Engineer: The target is a NUDIX domain-containing protein from a Geodermatophilaceae bacterium: MTWAGVPAAPPRPWRLSARLLLVDADERILLVPVTDDGLSWWDLPGGGVEPGETTVEAAVRETLEETGYAVPAALVGAPCWTGEVVFRWLGAWHWSRQVVHLARVRVLPEPVALMLTEEEIATHGRACWYSVPGIVSQRLVVAPFHDPVVWTRLLRGEPVDGGLVRWSAARPS

The starting binder is a nanobody of 115 residues: EVQLVESGGGLVQTGDSLRLSCAASGSTSNILMMAWFRQAPGKQRELVARVLRSGSTGYADFAKVRFTISRDTAKQTVYLQMSSLRPEDTAVYYCAVVTVSALYWGQGTQVTVSS

Where does it sit?

Analyst: It covers a largely acidic helical face bearing target E57, R61, L64 and E65, and reaches the target's E50–E53 loop, A73 and the V112–E118 stretch. Numbering is sequential along each chain and follows no antibody scheme. All the structures and effects here come from computation rather than experiment.

Engineer: Take L52V in CDR2. Binder L52 rests against target E50 and R61. What does the swap do?

Analyst: It is predicted to destabilize the complex severely, so the starting design remains the incumbent, the best so far, on which each mutant is built. No reliable binding mode emerges. Valine is shorter and branches close to the backbone, so it probably cannot reach the surface leucine covers.

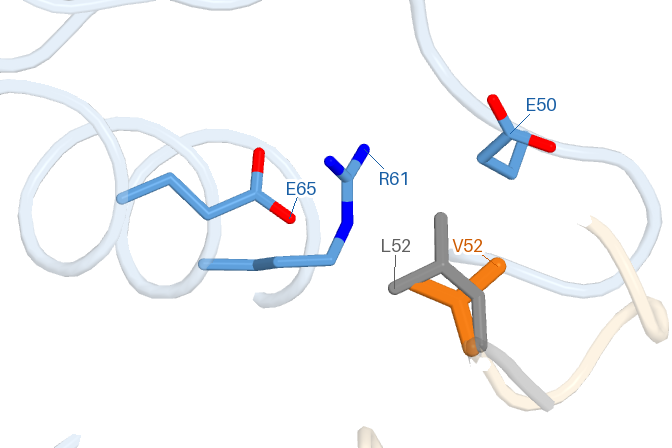
Binder L52V is laid onto the earlier design's pose, with the old side chain gray, the new one orange and target E50, R61 and E65 blue. Here and below, any dashes link polar atoms that lie close in one sampled model; only those that persist from model to model count as bonds in the text.

Engineer: In CDR1, M33 lies against target R61, E65 and M115. How does M33L fare?

Analyst: It comes out ahead in the prediction and becomes the incumbent. Leucine touches the same residues, so the contacts don't explain the gain. A less flexible hydrophobic side chain may lose less freedom on binding.

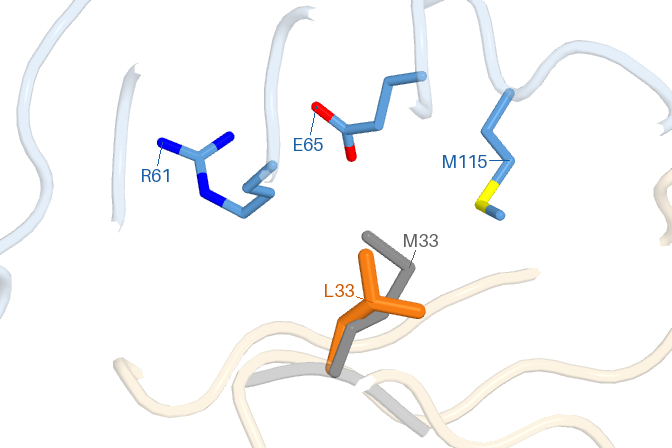
Binder M33L is shown with target R61, E65 and M115.

Engineer: Its neighbor L32 leans on target E57. What about L32F?

Analyst: Predicted affinity decreases, and leucine stays. The ring touches target E57, V60 and A73, but the nanobody shifts. Binder L33 and F37 lose target M115, and F37 trades target A113 for V112. Binder R45 gains a backbone hydrogen bond with target A113, while binder R50 nears the like-charged target R61. The bulkier ring seems to gain its contacts at the expense of the fit elsewhere.

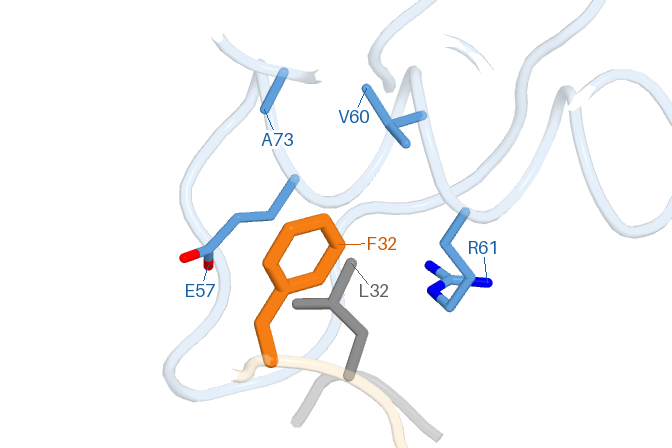
Binder L32F appears beside target E57, V60, R61 and A73.

Engineer: R53 in CDR2 forms a salt bridge with target E57 and a hydrogen bond to the backbone of target G52. What happens with R53L?

Analyst: The mutant comes out far behind in the prediction, with no dependable placement on the target. A leucine side chain has neither a charge nor a hydrogen-bond donor, so the swap likely removes an anchor.

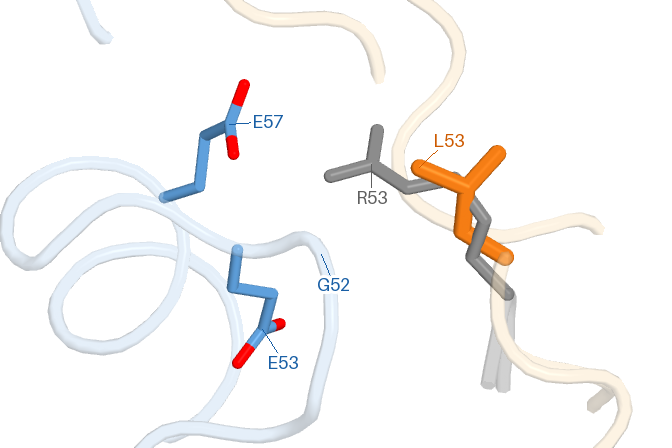
Binder R53L is drawn with target G52, E53 and E57.

Engineer: Next door, binder S54 hydrogen-bonds to target E50. And S54Y?

Analyst: Predicted affinity decreases sharply, and serine is kept. The mutant has no convincing docked position. Tyrosine also has a hydroxyl, but carries it at the end of a large ring, probably too far out to make the same bond beside this target loop.

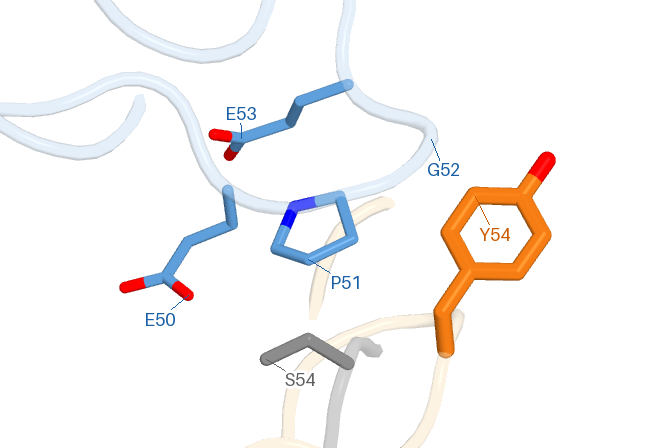
Binder S54Y is shown by target E50, P51, G52 and E53.

Engineer: Back at binder R53, with its links to target G52 and E57, what does R53Q give?

Analyst: It is predicted to destabilize the complex greatly, leaving the arrangement uncertain, so arginine stays. Glutamine can donate hydrogen bonds, but it is shorter and neutral. Together with the leucine result, this suggests that the position needs arginine's charge, its reach or both.

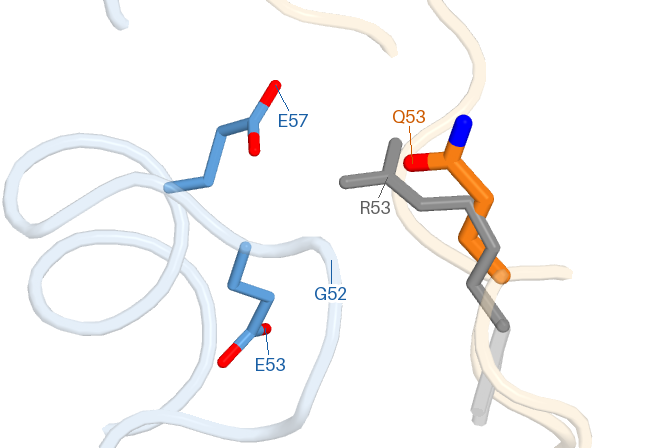
Binder R53Q appears with target G52, E53 and E57.

Engineer: L52N replaces the binder leucine lying on target E50 and R61. How does it compare?

Analyst: It falls far behind the incumbent in the prediction and cannot be placed with confidence. Charged residues have hydrocarbon stems, which leucine probably covers here. Asparagine is polar and valine is short, so both results fit a need for a nonpolar side chain of sufficient length.

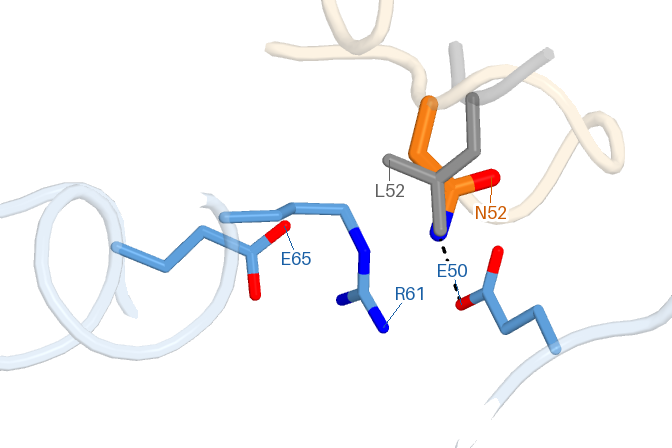
Binder L52N is drawn beside target E50, R61 and E65.

Engineer: The incumbent's L33 contacts target R61, E65 and M115. What is the effect of L33D?

Analyst: Predicted affinity decreases, so the swap is dropped. Aspartate still touches target R61, but loses M115 and puts a negative charge near E65. Binder R50 picks up packing against target E65 and a hydrogen bond to the M115 backbone, apparently too little to offset the repulsion and the lost hydrophobic contact.

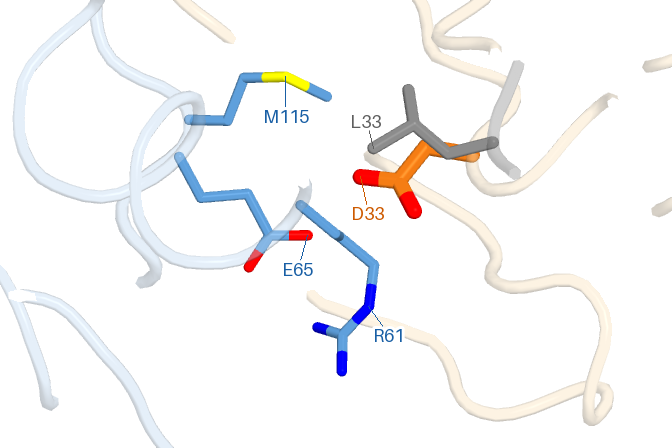
Binder L33D is shown among target R61, E65 and M115.

Engineer: In CDR3, V98 sits against target L64. Where does V98I land?

Analyst: It comes out behind in the prediction, and valine remains. Isoleucine still touches target L64 and gains no new partner, so the contacts leave the loss unexplained. Its extra carbon may sit awkwardly on a side chain branched so near the backbone.

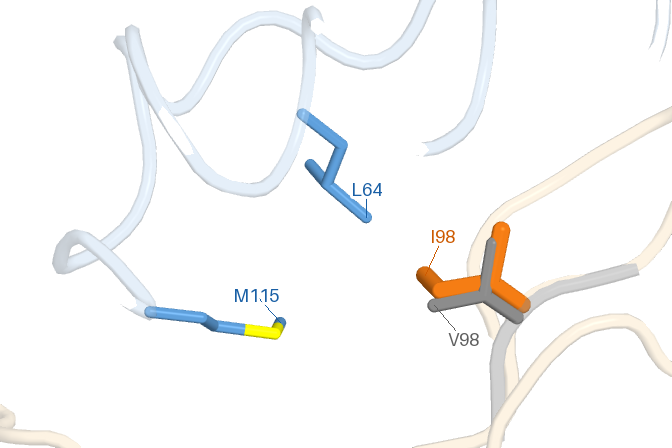
Binder V98I appears next to target L64 and M115.

Engineer: Returning to binder L33, set among target R61, E65 and M115, what does L33R do?

Analyst: Predicted affinity decreases drastically, with no credible fit to the target, so leucine holds its place. Arginine could in principle pair with target E65, but it is long and would bring a positive charge near target R61. Since aspartate also loses, this spot probably suits a nonpolar side chain better than either charge.

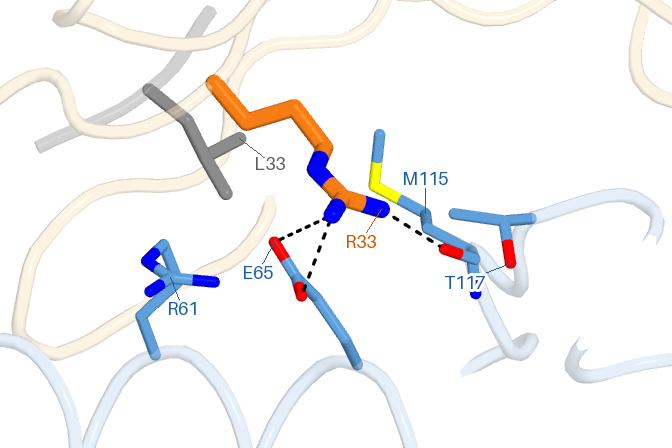
Binder L33R is drawn with target R61, E65, M115 and T117.

Engineer: In CDR3, V100 touches target E57 and shares a backbone-to-backbone hydrogen bond with target A73. What about V100T?

Analyst: The swap is predicted to stabilize the complex and joins M33L in the incumbent. Threonine keeps those interactions and also packs against target A73. It has nearly valine's shape, and its hydroxyl may be more comfortable than a methyl near the acidic E57.

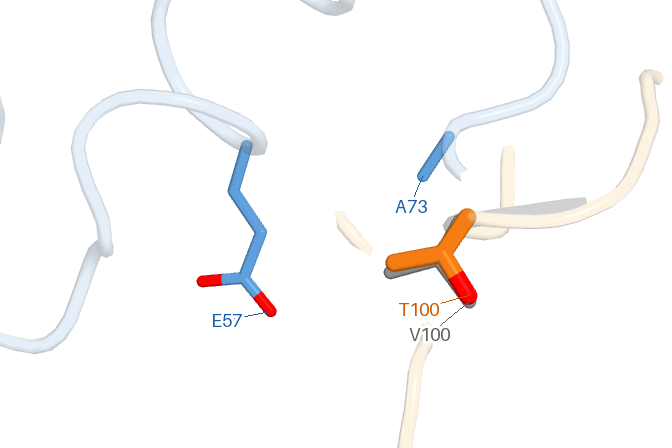
Binder V100T is shown with target E57 and A73.

Engineer: G58 in CDR2 has no consistent contact with the target. What does G58A do?

Analyst: Predicted affinity increases, and this mutant takes over as incumbent. The new methyl only grazes target T117, which hardly explains the gain. Alanine also restricts the backbone more than glycine does, so it may help hold this stretch in its binding shape.

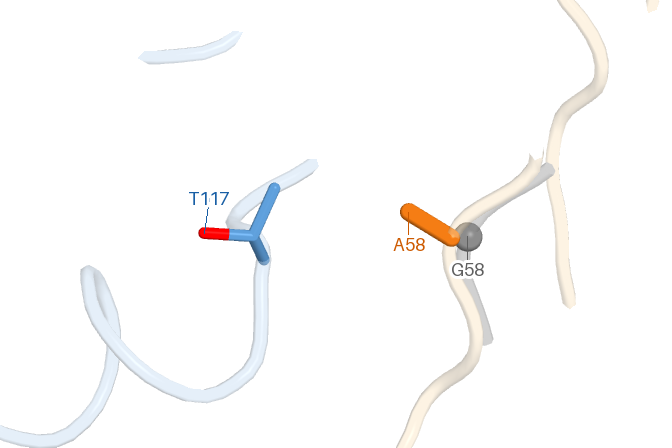
Binder G58A is drawn near target T117.

Engineer: Binder T100 now rests on target A73 and keeps the backbone bond to it. How does T100F turn out?

Analyst: It is predicted to destabilize the complex strongly, so threonine is retained. There is no trustworthy bound structure to inspect. Valine and threonine are both compact, and a phenyl ring may simply keep the two backbones from coming close enough to pair.

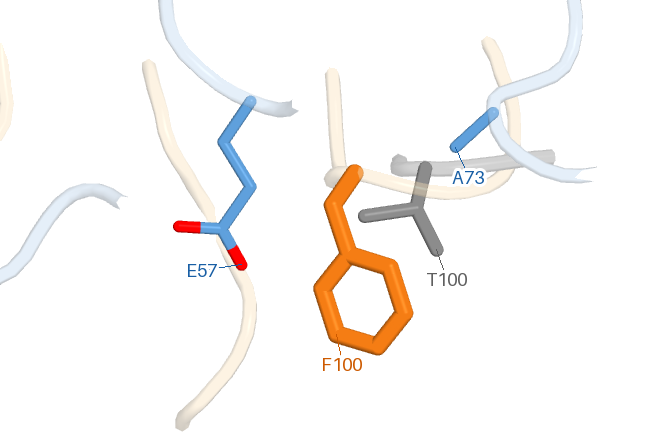
Binder T100F appears alongside target E57 and A73.

Engineer: Binder L32 still lies against target E57. What comes of L32K?

Analyst: Predicted affinity decreases steeply, no clear binding geometry emerges, and the incumbent stands. A nearby glutamate doesn't guarantee a salt bridge, and burying lysine's charge without a well-placed partner would be costly. With phenylalanine also behind, this spot seems to prefer a moderately sized nonpolar side chain.

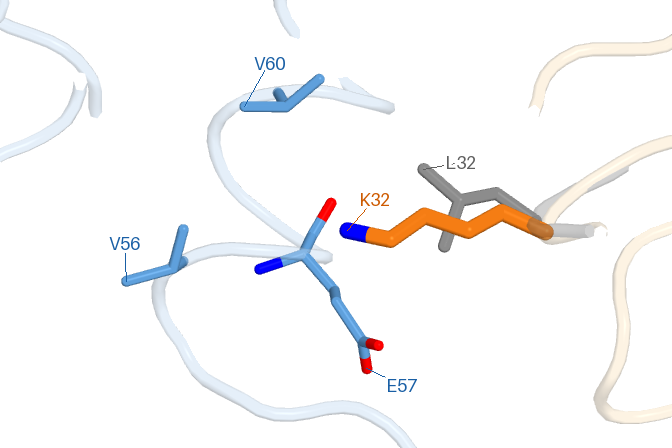
Binder L32K is laid onto the earlier design's pose beside target V56, E57 and V60.

Engineer: Binder V98 has target L64 as its partner. How does V98L compare?

Analyst: It comes out ahead in the prediction and is carried forward. Leucine keeps target L64 and also reaches R61, which binder L33 stops touching. Binder S54 now packs against target E50, and binder L103 against target L64. Isoleucine has the same atoms yet loses, in an earlier incumbent, so shape probably matters more than size: leucine branches one carbon farther out.

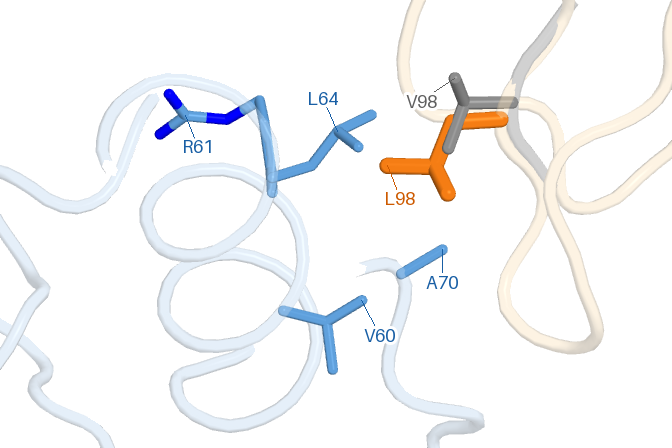
Binder V98L is shown with target V60, R61, L64 and A70.

Engineer: R50 in CDR2 makes a salt bridge with target E65 and lies against target M115. What about R50K?

Analyst: Predicted affinity is essentially unchanged, so the incumbent keeps arginine. Lysine preserves the salt bridge, packs against target E65 and hydrogen-bonds to the M115 backbone. Binder L33 regains target R61, and binder S56 gains a hydrogen bond to target E50. Either long, positive side chain seems to serve here.

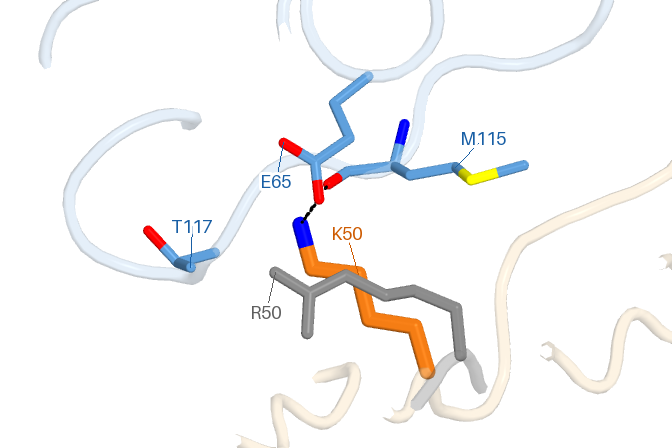
Binder R50K appears with target E65, M115 and T117.

Engineer: Which design is best overall?

Analyst: The one carrying M33L+G58A+V98L+V100T, which comes out far ahead of the start in the prediction and has a confidently modelled interface. Its sequence is: EVQLVESGGGLVQTGDSLRLSCAASGSTSNILLMAWFRQAPGKQRELVARVLRSGSTAYADFAKVRFTISRDTAKQTVYLQMSSLRPEDTAVYYCAVLTTSALYWGQGTQVTVSS

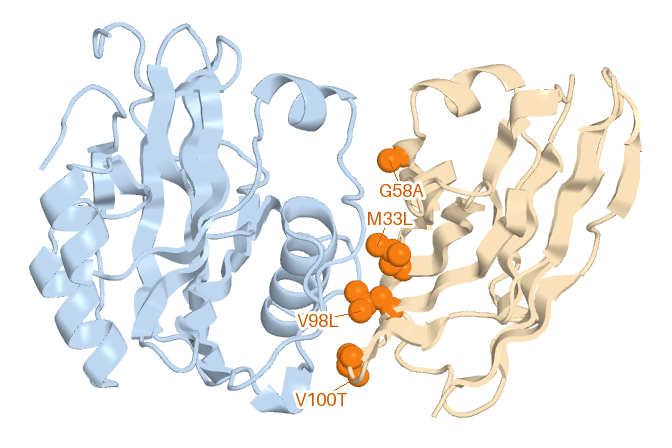
The whole final complex is shown with the target pale blue, the binder pale orange and the side chains of M33L+G58A+V98L+V100T as orange spheres.

Engineer: What does this target want from a binder?

Analyst: The predictions favor nonpolar cover for its helix, with polar partners at particular spots. Leucine is preferred at binder positions 32, 33, 52 and 98, together covering target E50, E57, R61, L64, E65 and M115. Binder F37, L47, L103 and W105 add packing along target V112–M115, though no swap tests them.

On the polar side, they favor binder R53 for target E57 and the G52 backbone, a small S54 for target E50, and arginine or lysine at 50 for target E65. A compact threonine suits binder position 100, where the backbone pairs with target A73, and alanine does better than glycine at 58.

They disfavor aromatic rings at binder positions 32, 54 and 100, lysine at 32, either charge at 33, a shorter or polar side chain at 52, a neutral one at 53, and isoleucine at 98. Acidic as this face is, positive charge appears to pay only where it can reach a partner.